# Fitting a nanobody to an mRNA interferase

The nanobody covered a patch of strands and loops on its target, an mRNA interferase, where a tryptophan and several aliphatic side chains lay among lysines and glutamates. All structures here were modeled, so every effect on binding is a prediction, not a measurement.

Target sequence: MVKQYQIYWVILDPTLGSEINKIRPCVVISPNESNQFLNTVLIAPITSKIRNFPMRLGVVLENKSGQICFDQIRCIDKMRLKAKIAALSINDIESVKNILKEYLVN

Starting binder: QVQLQESGGGLVQPGGSLRLSCAASGFTSKNYALSWVRQAPGEGREWVSGILWFADNTDYADSVKGRFTIARDNVKNTLYLLMDSLKSDDTAVYYCAKTSLLFSDNPWGDPDSWGQGTQVTVSS

Modelled complex:
Amino acid sequence: MVKQYQIYWVILDPTLGSEINKIRPCVVISPNESNQFLNTVLIAPITSKIRNFPMRLGVVLENKSGQICFDQIRCIDKMRLKAKIAALSINDIESVKNILKEYLVN
Amino acid sequence: QVQLQESGGGLVQPGGSLRLSCAASGFTSKNYALSWVRQAPGEGREWVSGILWFADNTDYADSVKGRFTIARDNVKNTLYLLMDSLKSDDTAVYYCAKTSLLFSDNPWGDPDSWGQGTQVTVSS
């Protein structure tokens, strides 16, 4: 089952199973209540292109630095999720909660 | 340590078939692609086919579509290339190559590990 704050490989181009042009690590940000029942999830992609934007959070995957892009939240079909990479650490989860509060609520 | 070892090459007549194998070991994650890359004498390397190890997504060079099939066995950690309808143009050393995918721009480019290669010769 897909859970909040898990990181997945996601195919982002419009075609499934064809040429692999855009596959990115993405964090699932939708709550488990919806993840359990819906065919879709909300995700934020992770990029290696570092920018000084307040709605982006630094993350390290397998000793490589990236940023979670909360300015690019998307609703995607679960079929686009290919494999789990990791789960966010407790510290990263707290940082995500703080950024989402500042960006989306305030 | 990542290790890749190819086998299954040989001499075959035009129109014939071969199956190449690449035994893979030493991986600590599934976040990579494996590819077959070939090099004819005096030529540059040509990407032939690739597969995302964490998924069933595959791709092929136009020159081999419909004739070659890439496959894997996750239990044996082995990559295969099934080559049918072989032509003289397919004569090359075939390499197994690994590309690490996290934050990569090209899943088939810039391999970080290579096998030693296996010779395929297509001649009458």
């Amino acid at each position: 089952m897909v859970k909040q704050y898990q990181i997945y490989w996601v195919i982002l181009d419009p075609t499934l199973g064809s040429e692999i042009n855009k596959i990115r690590p993405c964090v699932v940000i939708s709550p488990n209540e919806s993840n359990q029942f819906l065919n879709t999830v909300l995700i934020a992609p992770i990029t290696s292109k570092i920018r000084n934007f307040p709605m982006r959070l630094g993350v390290v995957l397998e000793n490589k630095s990236g940023q979670i892009c909360f300015d690019q939240i998307r609703c995607i079909d679960k079929m686009r999720l290919k494999a789990k990479i990791a789960a966010l650490s407790i510290n990263d989860i707290e940082s995500v909660k703080n950024i989402l509060k500042e960006y989306l609520v305030n | 340590q990542v290790q890749l070892q190819e086998s299954g090459g040989g001499l075959v007549q035009p129109g014939g078939s071969l199956r190449l194998s690449c035994a893979a070991s030493g991986f600590t994650s599934k976040n990579y692609a494996l590819s077959w890359v070939r090099q004819a004498p005096g030529e540059g390397r040509e990407w032939v086919s690739g597969i995302l190890w964490f998924a069933d997504n595959t791709d092929y060079a136009d020159s081999v579509k419909g004739r070659f099939t890439i496959a894997r066995d996750n239990v044996k950690n082995t990559l295969y290339l099934l080559m049918d309808s072989l032509k003289s143009d397919d004569t090359a050393v075939y390499y197994c190559a690994k590309t690490s995918l996290l934050f990569s721009d090209n899943p088939w480019g810039d391999p970080d590990s290579w096998g030693q290669g296996t010779q395929v010769t297509v001649s009458s």

Residues are numbered sequentially along each chain, without an antibody scheme. The binder's CDR1 loop met target W9 and E62, CDR2 lay against W9, I20, I23 and A83, and CDR3 reached from W9 to the strands around I46 and K64. Each variant was built on the current lead, initially the starting binder.

## T58A/D105E/N106T

Binder T58 grazed target S18, while D105 and N106 had no lasting contacts. Against the starting binder, this variant likely won on binding, and it became the current lead. Of the new residues, only E105 brushed the target, at K49, so the contacts did not explain the gain.

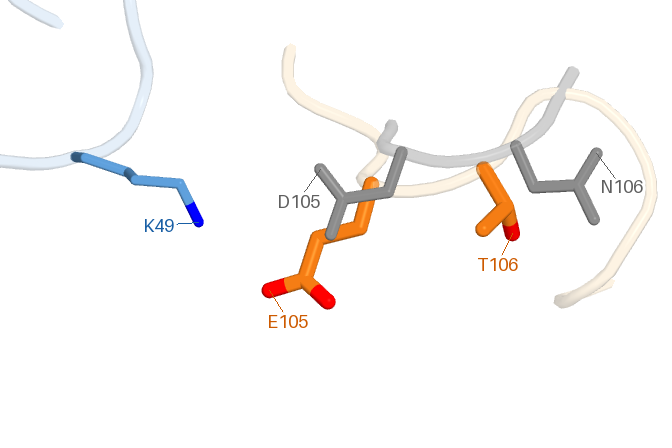
D105E/N106T beside target K49, with old side chains gray, new ones orange and target residues blue. Here and below, any dashes link polar atoms that lie close in one sampled model; the text goes by what most predictions agree on, which may be fewer bonds.

## S29A/F54G/N57S

Binder S29 hydrogen-bonded to target E62, F54 rested against target W9, I23 and A83, and N57 against target I20. Carrying these edits, the binder formed a far weaker predicted interaction than the current lead. It could not be placed reliably. Losing a hydroxyl and an aromatic ring could both have hurt.

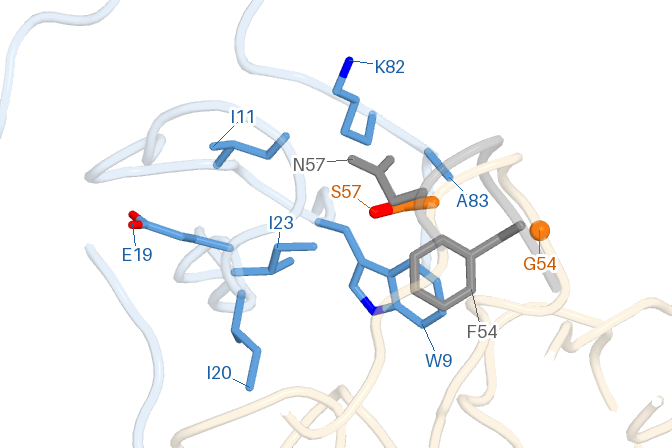
F54G/N57S near target W9, I20, I23 and A83.

## L52I

Binder L52 leaned on target I20. L52I yielded a looser predicted binder, with no dependable pose. Isoleucine is as hydrophobic as leucine but branches closer to the backbone, suggesting that shape mattered here.

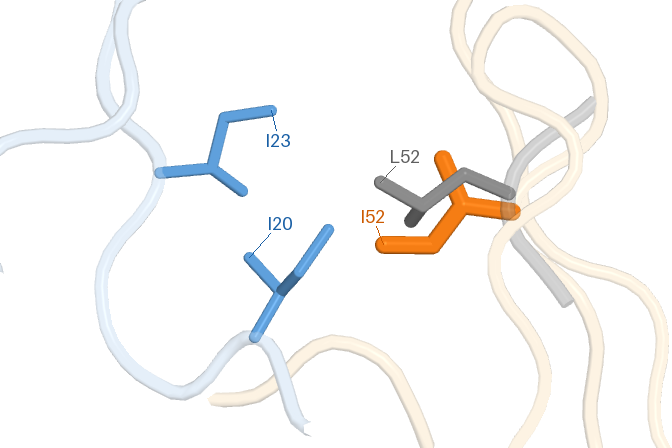
L52I beside target I20 and I23.

## N31I

Binder N31 hydrogen-bonded to target W9 and E62 and lay against the W9 side chain. The modeled interface after N31I was plausibly far less stable. Its geometry was uncertain, but isoleucine's side chain cannot form hydrogen bonds, which probably contributed.

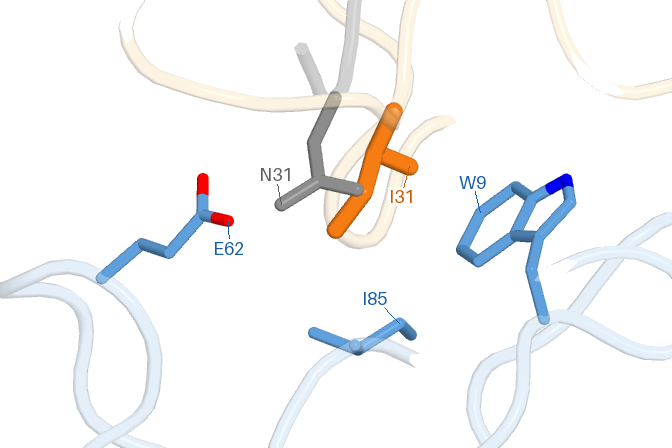
N31I among target W9, E62 and I85.

## N57W

Binder N57 sat against target I20. The predicted effect of tryptophan on affinity was strongly detrimental. No reliable arrangement emerged, and the large indole may simply have lacked room.

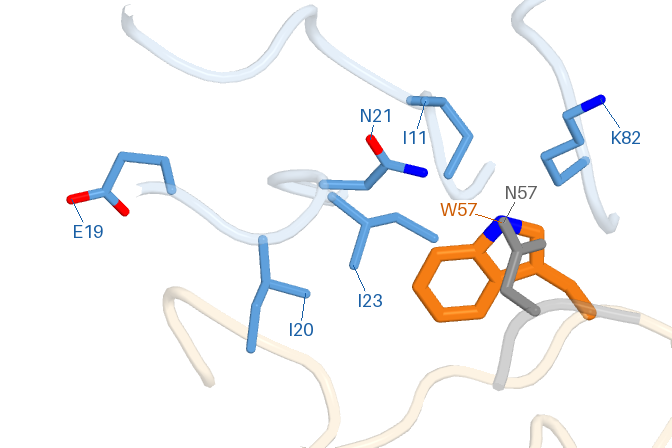
N57W near target I11, I20, I23 and K82.

## K30S/N57E/A58T

Binder K30 skimmed target K84, N57 contacted target I20, and A58 had no regular partner. Against the current lead, this variant likely lost on binding. E57 kept the I20 contact and formed a salt bridge with target K82, T58 grazed target S18 and I20, and S30 held no contact. The new ion pair was apparently not enough, perhaps because charged groups pay to shed water.

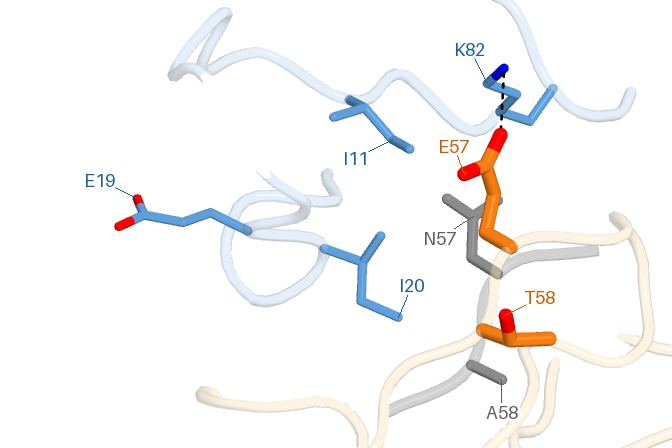
N57E/A58T near target E19, I20 and K82.

## D59N/L102D/E105L

Binder L102 nestled among target W9, L61, E62 and I85, with a backbone hydrogen bond to K64. Binder D59 brushed target G17 and I20, and E105 brushed target K49. With these edits, the computed interaction was much weaker than the current lead's. The pose was unresolved. A carboxylate in largely hydrophobic surroundings was a plausible cause, though L102D was not tested alone.

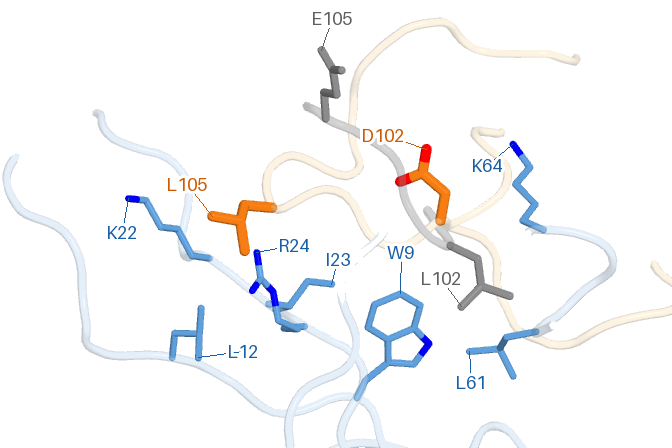
L102D/E105L with target W9, R24, L61 and K64.

## F54L

The ring of binder F54 met target W9, I23 and A83. F54L yielded a far looser predicted binder, which could not be positioned with confidence. Hydrophobicity alone seemed insufficient, as leucine lacks phenylalanine's reach and flat face.

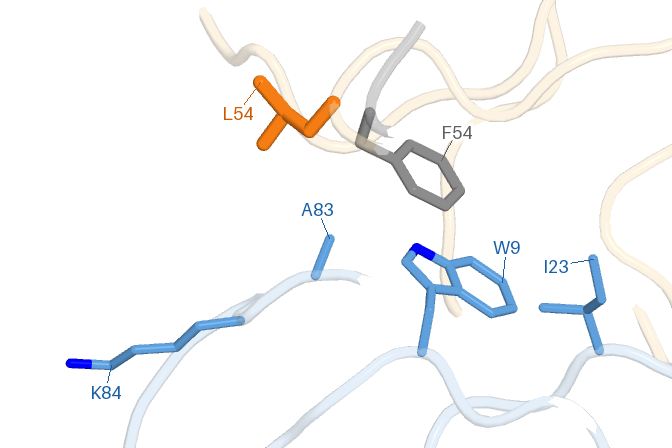
F54L beside target W9, I23, A83 and K84.

## N31K/F54G/L102Y

Binder N31, F54 and L102 converged on target W9 from different loops. After these edits, the modeled interface was plausibly much less stable. No trustworthy pose remained. Adding a charge, removing a ring and enlarging a side chain could each have disturbed the fit around that tryptophan.

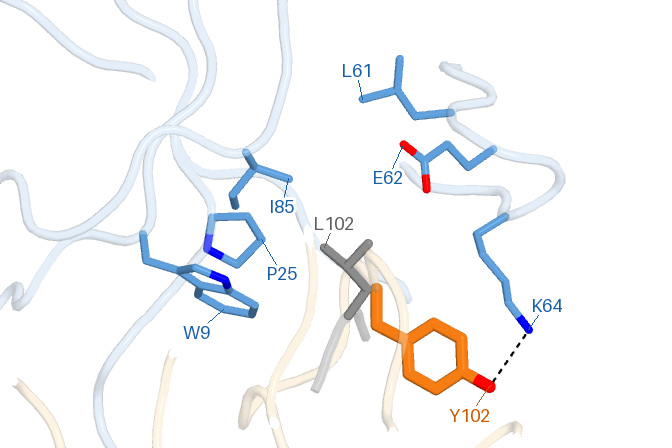
L102Y among target W9, L61, K64 and I85.

## N57L/A58T/P107F

Binder N57 and P107 both rested on target I20, while A58 made no sustained contact. No appreciable effect on affinity was expected, and the current lead stayed. L57 retained target I20, T58 grazed it, and F107 covered target I20, N21 and I23. Binder E105 and the F103 backbone gained hydrogen bonds to target S48, while F103 lost target T47. This region appeared to accept hydrophobic replacements without a net benefit.

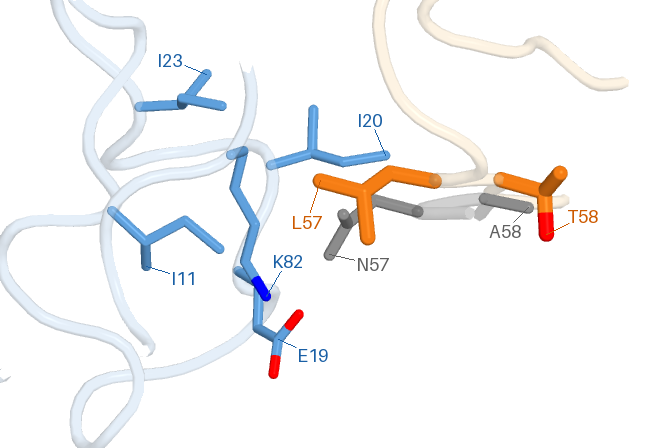
N57L/A58T near target I11, I20, I23 and K82.

## N31I/F54V/L101F

Binder N31, F54 and L101 all touched target W9, with N31 also bonding to target E62. Against the current lead, the combination likely lost heavily on binding. Its placement was uncertain. N31I alone had already caused a large predicted loss, so little could be inferred about the other edits.

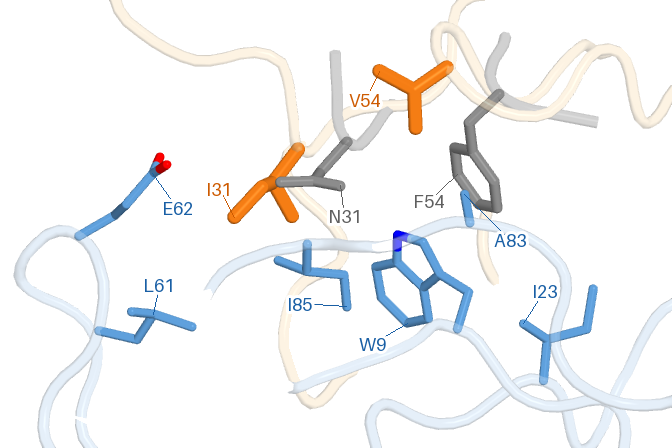
N31I/F54V near target W9, I23, E62 and A83.

## S29N/L101I/F103V

Binder S29 bonded to target E62, and L101 lay on target W9. Binder F103 fitted among target P25, I46, T47, S48, L61, K64, S65 and G66. Carrying these edits, the binder formed a far weaker predicted interaction, without a credible pose. Valine was probably too small to fill the ring's space, although the other edits may have shared the cost.

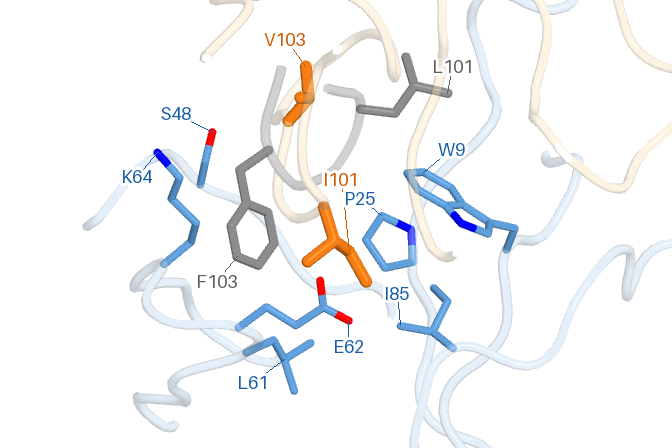
L101I/F103V with target W9, P25, S48 and K64.

## K30R

Binder K30 lightly touched target K84. K30R yielded a binder predicted to be about equivalent to the current lead, and was not kept. R30 had no persistent contact, consistent with a peripheral position accepting either positive side chain.

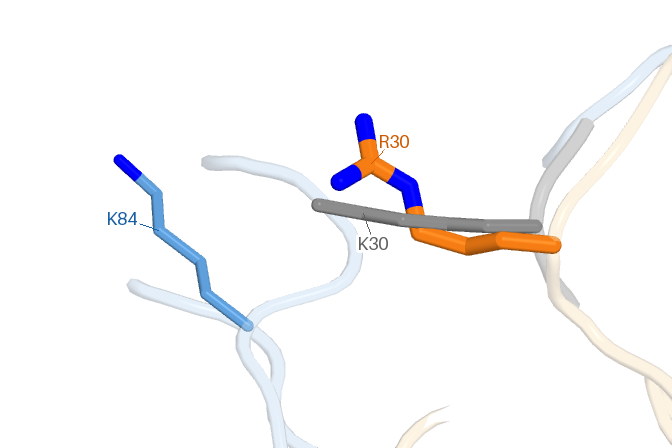
K30R beside target K84.

## L102I

Binder L102 contacted target W9, L61, E62 and I85, and its backbone bonded to K64. The modeled interface after L102I was plausibly more stable, making this the current lead. I102 preserved those interactions and added packing against target K64, while binder N31 settled against target E62. Branching nearer the backbone apparently suited this hollow.

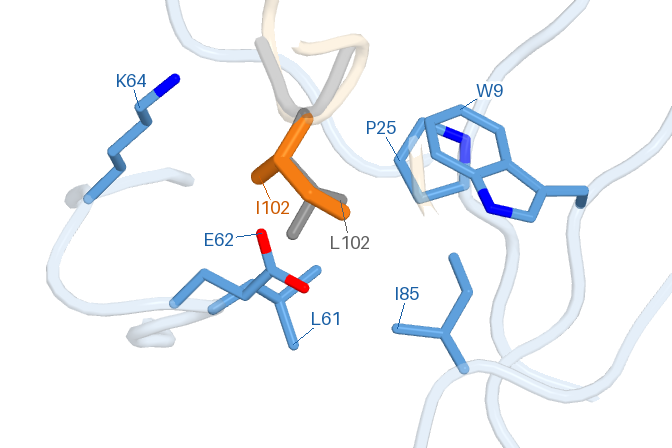
L102I among target W9, L61, E62, K64 and I85.

## K30N/A58T/I102L

In the current lead, binder K30 hydrogen-bonded to the backbone of target K84, A58 grazed target I20, and I102 occupied the hollow beside target W9. The predicted effect of these edits on affinity was strongly detrimental. N30 lost its bond, T58 brushed target S18, and L102 kept only target W9, L61 and E62. Binder N31 also stopped packing against target E62. Together, the losses probably outweighed new packing between binder D59 and target E19 and a salt bridge from binder E105 to target K49.

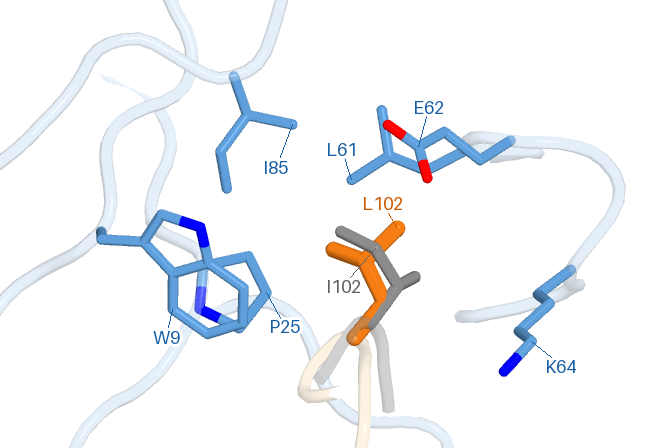
I102L among target W9, L61, E62, K64 and I85.

## N31H/I102K/P107L

Binder N31 and I102 both engaged target W9 and E62, while P107 now rested on target N21. Against the current lead, this variant likely lost on binding by a wide margin. Its contacts could not be assigned. Histidine may have disrupted the hydrogen bonding, and lysine may have brought charge into a hydrophobic space.

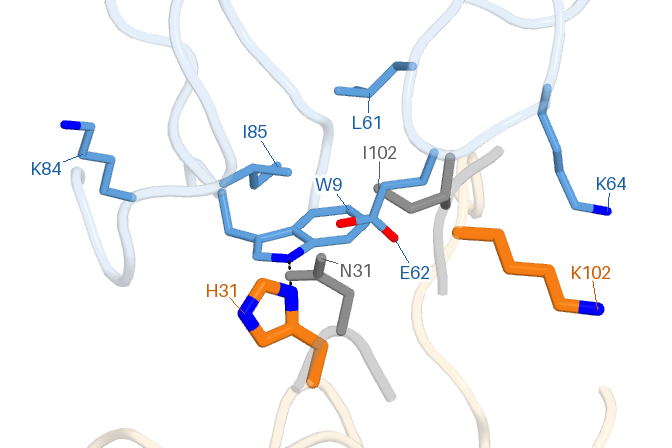
N31H/I102K near target W9, L61, E62 and I85.

## Y32V/A58T/P107L

Binder Y32 had no stable target contact, A58 skimmed target I20, and P107 lay against target N21. Carrying these edits, the binder formed a stronger predicted interaction and became the current lead. L107 packed against target I20, T58 grazed target S18, and V32 remained unengaged. Binder N31 lost its packing with target E62, as did F103 with target P25. Pairing leucine with I20 may have helped, but no edit was isolated.

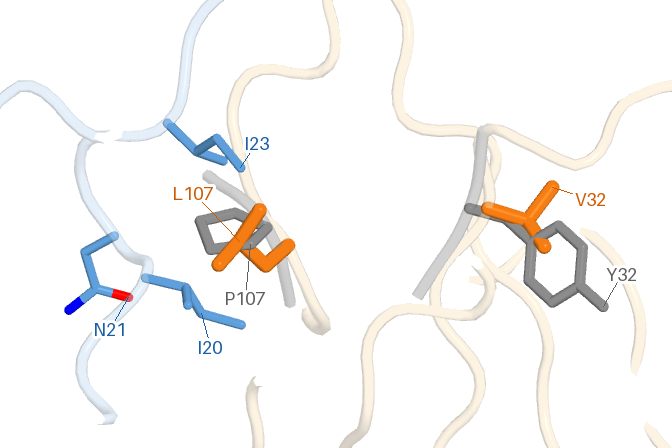
Y32V/P107L with target I20, N21 and I23.

## The resulting design

That variant was the best overall. It differed from the start by Y32V/L102I/D105E/N106T/P107L, with position 58 back at threonine. It was predicted to bind far better than the starting binder, with moderate confidence in the modeled interface.

Final binder: QVQLQESGGGLVQPGGSLRLSCAASGFTSKNVALSWVRQAPGEGREWVSGILWFADNTDYADSVKGRFTIARDNVKNTLYLLMDSLKSDDTAVYYCAKTSLIFSETLWGDPDSWGQGTQVTVSS

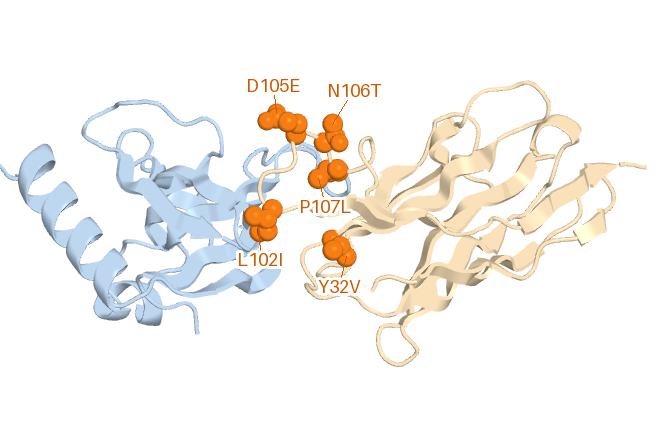
The whole final complex, with the target pale blue, the binder pale orange and side chains that differ from the start as orange spheres.

## What this target wants

The predictions favored a close fit around target W9: a small hydrogen-bonding asparagine at binder position 31, an aromatic phenylalanine at 54, and isoleucine over leucine at 102. Binder S29 bonded to target E62, L101 added packing at target W9, and F103 filled the space between target I46 and G66. These also seemed worth keeping, though they were only edited in combinations.

Around target I20, the favored binder had leucines at 52 and 107 and a modestly sized side chain at 57.

The predictions argued against isoleucine at binder positions 31 and 52, smaller side chains at 54, and tryptophan at 57. Less directly, they disfavored charge at 102 and losing the ring at 103. Variants that gained salt bridges still fell behind, so side-chain shape appeared to be the better guide on this surface.